Substitutions in an antibody Fv against a bacterial RlpA-like protein

Target, a bacterial RlpA-like protein with a double-psi beta-barrel domain: MTKSTLVLATAALFLGASATQSQAQSRSGRAAYNLPSRHMTTAARYEPIGSILKVTNPHTGKTITVRVDGRGPYNGNRILDLSTGSFKALYGSLGRGVGPVKYTVIKRGK

Starting Fv: VH: EVQLQESGPSLVKPSQTLSLTCSVTGDTDTDLNLSWIRKFPGNKLEYMGYINKNDLTLYHPSLKSRISITRDTSKNQYYLQLNSVTTEDTATYYCARGDLEYWGQGTSVTVSS VL: DIVLTQSPATLSVTPGDSVSLSCRASQSVGKYLHWYQQKSHESPRLLIKYASILASGIPSRFSGSGSGTDFTLSINSVETEDFGMYFCQQSNSDLWTFGGGTKLEIK

The predicted pose of the binder on its target:
Amino acid sequence: MTKSTLVLATAALFLGASATQSQAQSRSGRAAYNLPSRHMTTAARYEPIGSILKVTNPHTGKTITVRVDGRGPYNGNRILDLSTGSFKALYGSLGRGVGPVKYTVIKRGK
Amino acid sequence: EVQLQESGPSLVKPSQTLSLTCSVTGDTDTDLNLSWIRKFPGNKLEYMGYINKNDLTLYHPSLKSRISITRDTSKNQYYLQLNSVTTEDTATYYCARGDLEYWGQGTSVTVSS
Amino acid sequence: DIVLTQSPATLSVTPGDSVSLSCRASQSVGKYLHWYQQKSHESPRLLIKYASILASGIPSRFSGSGSGTDFTLSINSVETEDFGMYFCQQSNSDLWTFGGGTKLEIK
Repeated sequence: MTKSTLVLATAALFLGASATQSQAQSRSGRAAYNLPSRHMTTAARYEPIGSILKVTNPHTGKTITVRVDGRGPYNGNRILDLSTGSFKALYGSLGRGVGPVKYTVIKRGK
Repeated sequence: EVQLQESGPSLVKPSQTLSLTCSVTGDTDTDLNLSWIRKFPGNKLEYMGYINKNDLTLYHPSLKSRISITRDTSKNQYYLQLNSVTTEDTATYYCARGDLEYWGQGTSVTVSS
Repeated sequence: DIVLTQSPATLSVTPGDSVSLSCRASQSVGKYLHWYQQKSHESPRLLIKYASILASGIPSRFSGSGSGTDFTLSINSVETEDFGMYFCQQSNSDLWTFGGGTKLEIK
């Protein structure tokens, strides 16, 4: 169930100078949490396991880096299911349950 | 539009259980936590706890032995039980959603014999 | 528990005055500090989230500032509808806590 063969924009990006790499793919949506962990990890709906994401709380600008270690969530408009440590780092605590998020892909997994 | 409405008894006797319901309607995100908050006479607010999308709860430590927060997802209703009440539990009780962006109207509860 | 201390307890003003309300935290809460207004016989209303972000539908005369332990809610040119209670609340710990409130009343 990997999409690693989806070679994005191979054509358009060839040319761009190295600057096109700074235009990493990004997504916006909602994040929840599911598993207790201090590790900076997440399940991701759209990104392969092993991906590294730069994740931002759009309300505060708080930014964290997480590694994708699972897939999902697949219900609703959630795009990440953060570890509790990552969710606390991004939103301060677990009390909201779900929060707005955007991310860019720093490194895509396989 | 998200709307929350608390309901339950307005008078409860000491040593009994206070049971309240929060009904949620409108454009709801069922994955948001639902919180219970109360306001004592004298305008002091106390965060009582939450229930999350996986039915995990967090409770105020002073209430942990007496409180239960539960839900029925098919009705989009949330429940507060507070056991062994005393007159010190007299307050207006609120439910609120997520980052406390949406609040119910509140329900006034008096604990008296 | 993170204790939030609001001052002053009561602030008496004339409509048109500009005011500042203080909230101090017993330990750092970063920017995870929020402000609510509660008028008589109403539920609390979110005014400011994350120290400085105006909540939806809130007039621009309200603003918030601060981070860490010291926070301020400002009301530029108080209107008669602004009288009531104001509470701060922190979300930087598992147990959320509220300040004791500031009553804004007509002079």

Residues are numbered sequentially along each chain; binder residues carry VH or VL, and all others belong to the target. All structures and effects on binding came from computational prediction rather than measurement.

The site centred on the target loop from G92 to V98. VH N33 hydrogen-bonded to its backbone, VH Y50 and VL W96 lay against G95, and VH D99 paired with R96. On one flank, VH D29 and VH D31 formed salt bridges with R30 and R78, respectively. On the other, VL Y50 rested on H59 and T60.

1. VH N33R replaced the CDR-H1 asparagine that hydrogen-bonded to the backbone of L94, G95 and R96. Predicted affinity turned out far lower, and the complex could not be modelled reliably. Arginine was probably too long for a position so close to the target backbone.

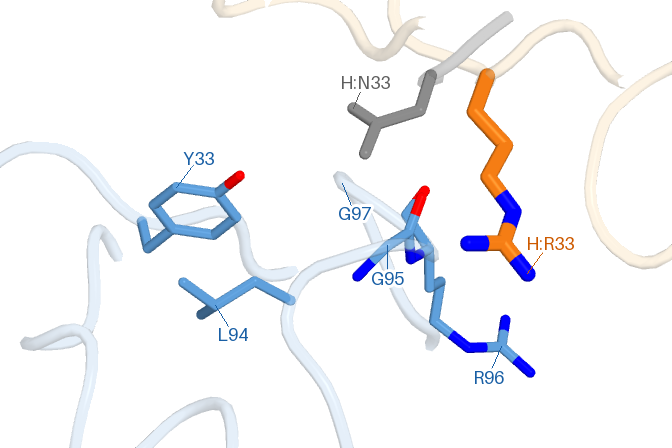
VH N33R near Y33 and L94 to G97, with the old side chain gray, the new one orange and target residues blue. The close-ups each come from a single predicted structure, whose polar contacts are dashed; the text counts only contacts that most of the models share.

2. VL Y50F + VL S93D changed a CDR-L2 tyrosine that contacted H59 and T60 and hydrogen-bonded to R96, and a CDR-L3 serine that grazed G92 and S93. The pair was a large downgrade to predicted binding. No dependable binding geometry emerged, and the effects of the lost hydroxyl and the added charge could not be separated.

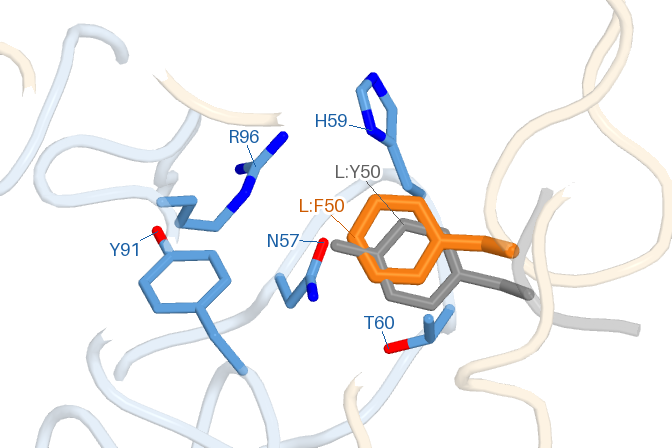
VL Y50F with H59, T60, Y91 and R96.

3. VH Y50P + VL S91N altered the CDR-H2 tyrosine covering L94 and G95, and a CDR-L3 serine whose backbone bonded to S93. The variant impaired modelled binding. VL N91 kept the backbone bond, but the proline reached only G95, and VH N52 lost its bond to Y33. New contacts, including a salt bridge from VH K53 to D81, apparently did not compensate.

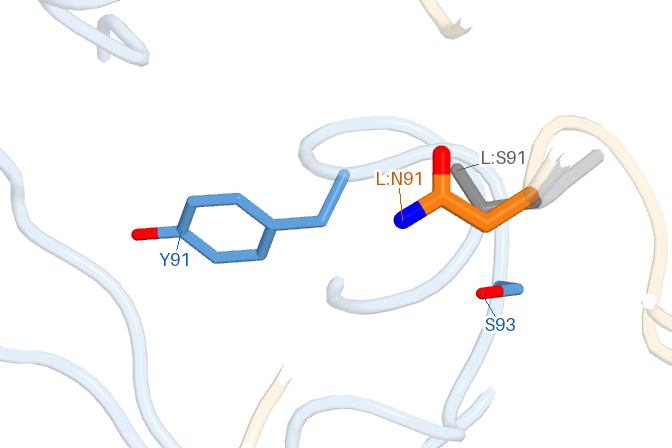
VL S91N with Y91 and S93.

4. VH L32R + VH D99E changed a CDR-H1 leucine at the edge of R96 and V98, and the CDR-H3 aspartate paired with R96. Binding was expected to stay about level with the running best, still the starting design. The arginine remained peripheral and the glutamate kept the salt bridge, suggesting that either acid could reach R96.

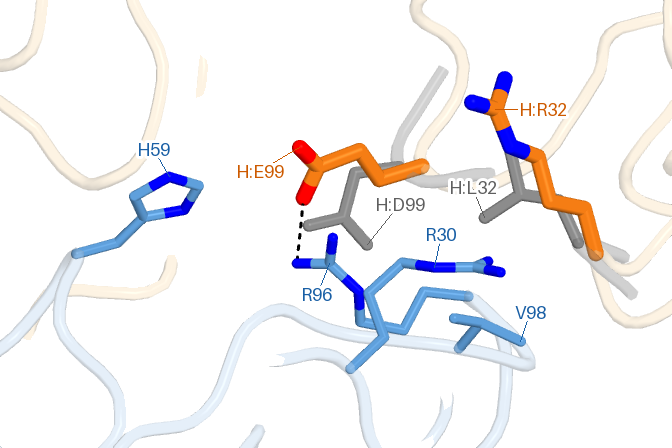
VH L32R + VH D99E with R30, H59, R96 and V98.

5. VL Y32N replaced a CDR-L1 tyrosine that lay against Y91 and G92 and bonded to the L90 backbone. Predicted affinity came out higher, and the variant became the running best. The asparagine only brushed T60, Y91 and G92, while VL K31 settled onto T60 and VH N33 lost contact with G97. These contacts did not readily explain the gain.

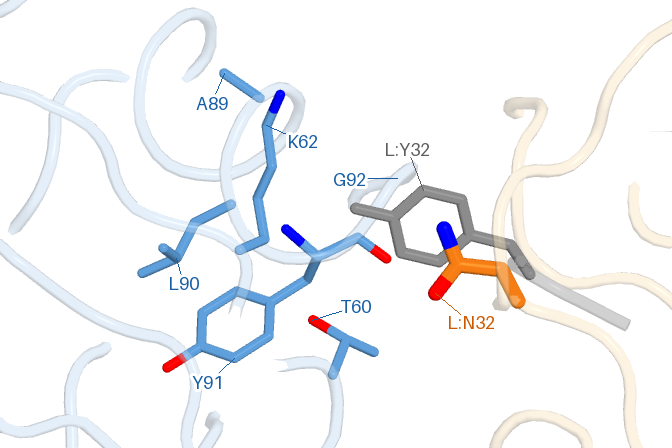
VL Y32N with T60, L90, Y91 and G92.

6. VH L32Y + VL Y50W changed the leucine, now resting on V98, and the tyrosine contacting H59, T60 and R96. The pair was a predicted upgrade and was carried forward. VH Y32 kept V98 and hydrogen-bonded to R30, which lost its salt bridge with VH D29. VL W50 gave up the hydrogen bond to R96 but spread across H59, T60, Y91 and R96. VH K53 also paired with D81, and VH N54 bonded to N34. The larger aromatics may have fitted the two flanks better, although neither could be credited alone.

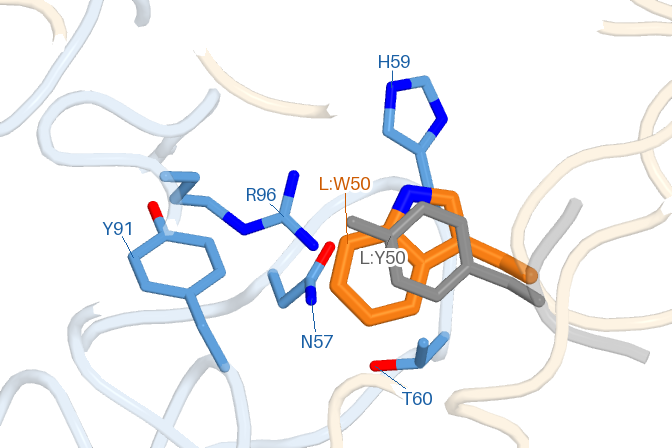
VL Y50W with H59, T60, Y91 and R96.

7. VH Y32Q + VL S93G replaced the tyrosine spanning R30 and V98, and the serine bordering G92 and S93. The combination severely impaired computed binding. The glutamine kept V98 but not the bond to R30, and the glycine bonded backbone to backbone with G92. Despite several gains elsewhere, VH N33 lost its backbone bond to R96, perhaps reflecting a poorer seat on the central loop.

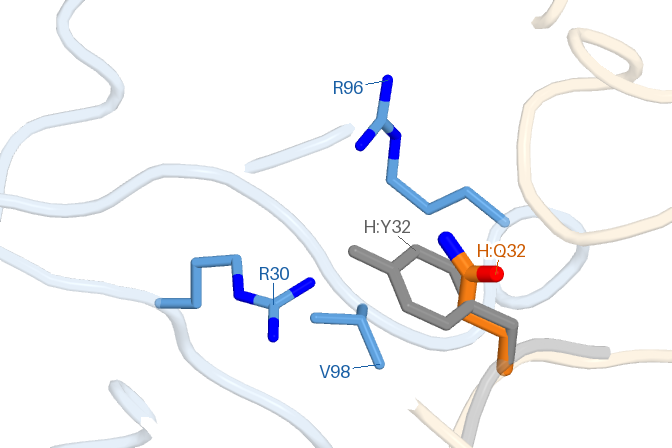
VH Y32Q with R30, R96 and V98.

8. VH D31S + VL S93N changed a CDR-H1 aspartate paired with R78, and the same serine beside G92 and S93. Binding was expected to decrease relative to the running best. VH S31 hydrogen-bonded to R78, while VL N93 stayed marginal. VH D29 switched from R78 to R30, and VH K53 lost D81. Depriving R78 of both acidic partners was a plausible cause.

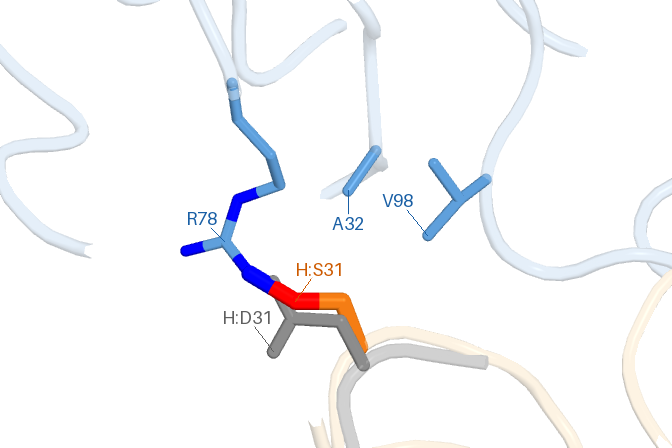
VH D31S with A32, R78 and V98.

9. VL I53Q replaced a CDR-L2 isoleucine in light contact with H59. Predicted affinity was essentially unchanged, and the substitution was not kept. The glutamine lay against H59 and hydrogen-bonded to it, but a bond at the rim may gain little over one to water.

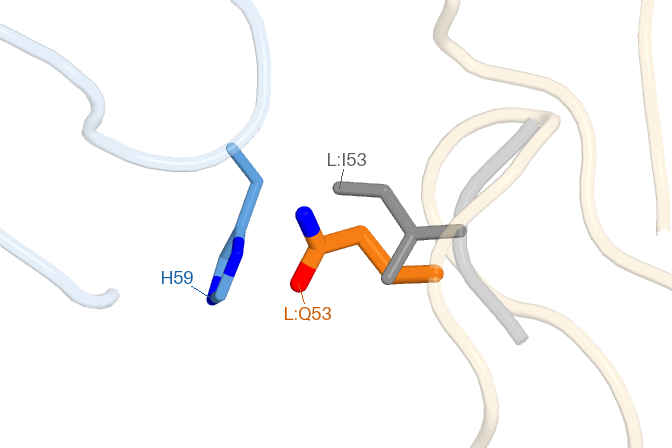
VL I53Q with H59.

10. VH G98L added a side chain to a CDR-H3 glycine that skimmed G95 and R96. It amounted to a downgrade in modelled binding. The leucine found no consistent contact with the target, and its bulk may have disturbed the shape of CDR-H3.

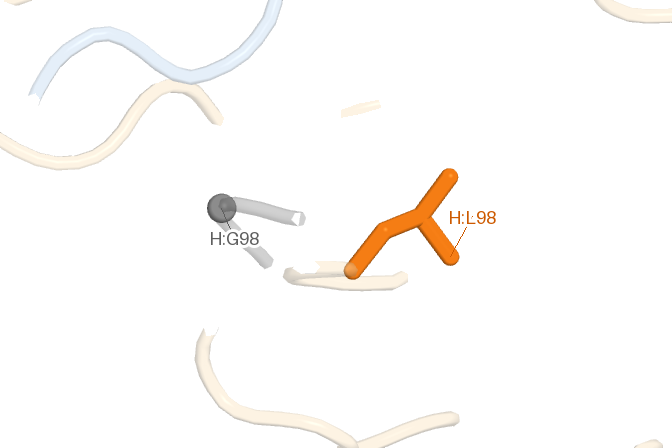
VH G98L, with the previous binder superimposed on the new pose and no target residue near enough to draw.

11. VH Y32D + VL W50Y changed the tyrosine on R30 and V98, and the tryptophan covering H59, T60, Y91 and R96. The pair hardly moved predicted binding, and the running best stood. VH D32 formed a salt bridge with R30, and VL Y50 regained the hydrogen bond to R96. These may have offset the reduced packing and the lost CDR-H2 links to D81 and N34.

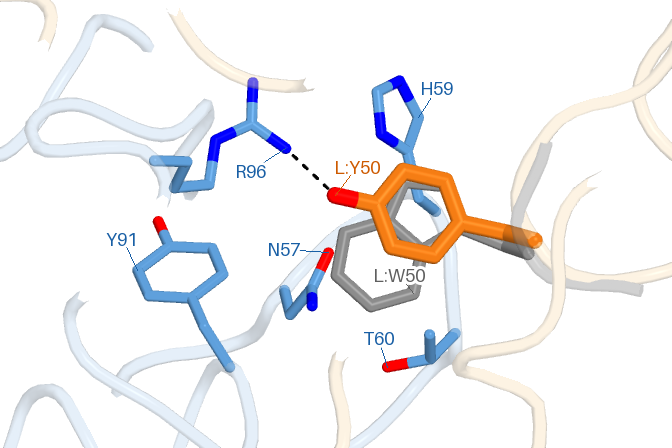
VL W50Y with H59, T60, Y91 and R96.

12. VL D94W replaced the CDR-L3 aspartate paired with K88. Binding was expected to stay about level with the running best, which was retained. The tryptophan only grazed S93, so the lost salt bridge had probably contributed little.

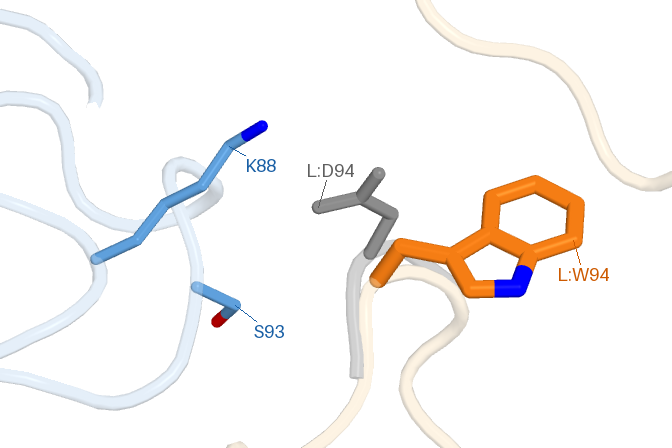
VL D94W with K88 and S93.

13. VH Y32G removed the side chain that bonded to R30 and rested on V98. Computed affinity turned out lower. The glycine scarcely reached R96 and V98, and VH D29 lost its salt bridge with R78. The position appeared to need a side chain able to engage R30 or V98, and glycine may also have loosened CDR-H1.

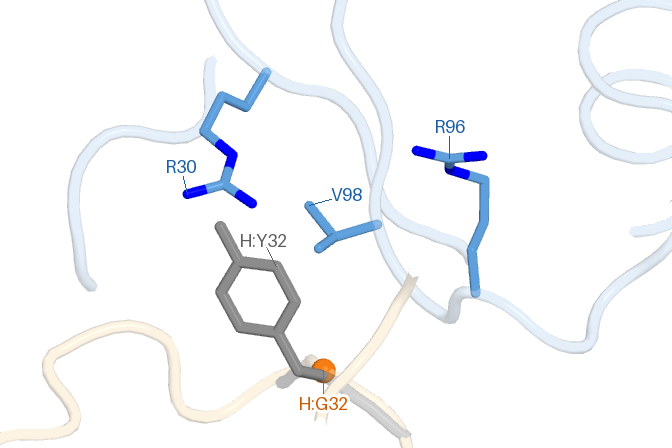
VH Y32G with R30, R96 and V98.

14. VH D29W + VL G30D changed an aspartate paired with R78 and a CDR-L1 glycine with no regular target contact. The pair was an upgrade to predicted binding and became the running best. Neither new residue contacted the target consistently, and the salt bridges from VH K53 to D81 and VH D99 to R96 also disappeared. The contacts left the improvement unexplained.

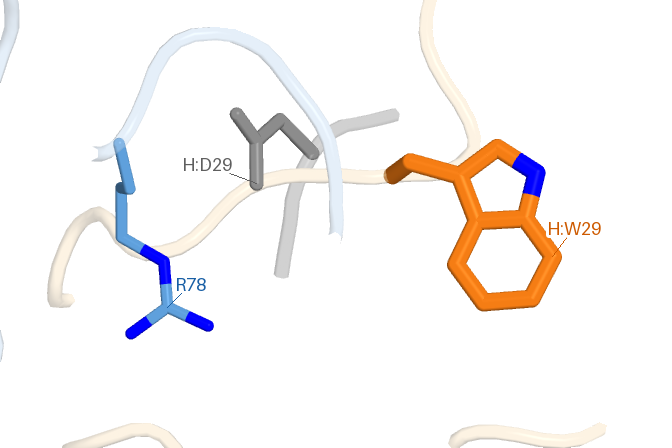
VH D29W with R78.

15. VL W50G removed the indole lying across H59, T60, Y91 and R96. It sharply impaired predicted binding. The glycine only brushed H59 and T60, and restored contacts elsewhere, including the VH D99 salt bridge with R96, apparently could not replace the aromatic surface.

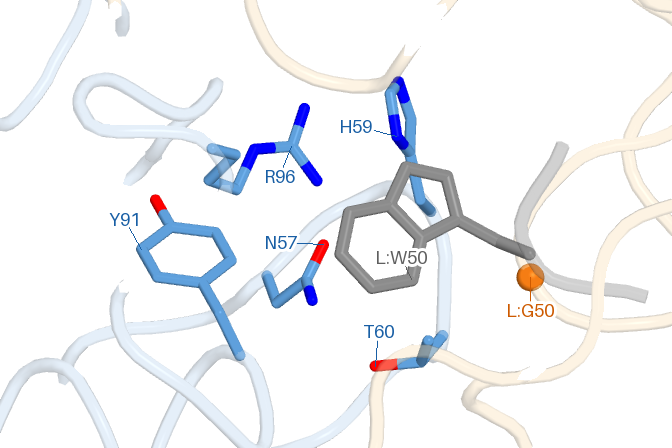
VL W50G with H59, T60, Y91 and R96.

The best design overall was variant 14, carrying VH D29W + VH L32Y + VL G30D + VL Y32N + VL Y50W. It was predicted to bind far better than the start, with a confidently modelled interface.

Final Fv: VH: EVQLQESGPSLVKPSQTLSLTCSVTGDTWTDYNLSWIRKFPGNKLEYMGYINKNDLTLYHPSLKSRISITRDTSKNQYYLQLNSVTTEDTATYYCARGDLEYWGQGTSVTVSS VL: DIVLTQSPATLSVTPGDSVSLSCRASQSVDKNLHWYQQKSHESPRLLIKWASILASGIPSRFSGSGSGTDFTLSINSVETEDFGMYFCQQSNSDLWTFGGGTKLEIK

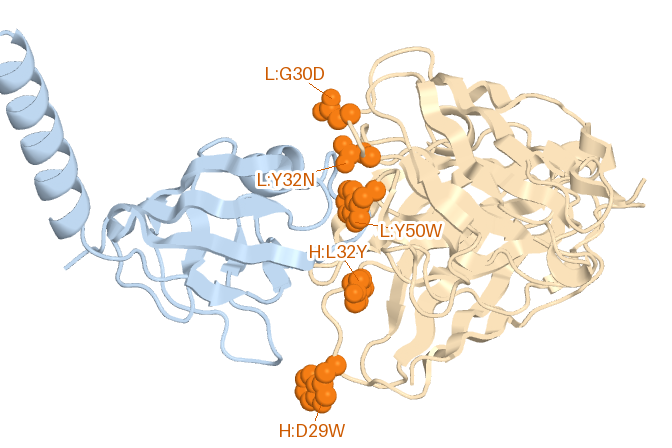
The final complex, with the target pale blue, the binder pale orange and side chains that differ from the start as orange spheres.

The predictions favored a binder that held the central target loop with a compact polar residue, VH N33, supported by the aromatics VH Y50 and VL W96, the latter never varied. On the H59 and T60 flank, they favored an aromatic at VL 50: tryptophan, or tyrosine when accompanied by VH D32. On the opposite flank, they favored a side chain at VH 32 that reached V98 or R30, and probably an acid at VH 31 facing R78. Asparagine was preferred to tyrosine at VL 32, while VL 53 and VL 94 tolerated the substitutions tried.

The predictions disfavored arginine at VH 33, leucine at VH 98, and glycine at VL 50 or VH 32. Proline at VH 50 and changes at VL 93 also warranted caution, although these appeared only in paired substitutions. Additional hydrogen bonds and salt bridges were not, on their own, a reliable guide to predicted affinity.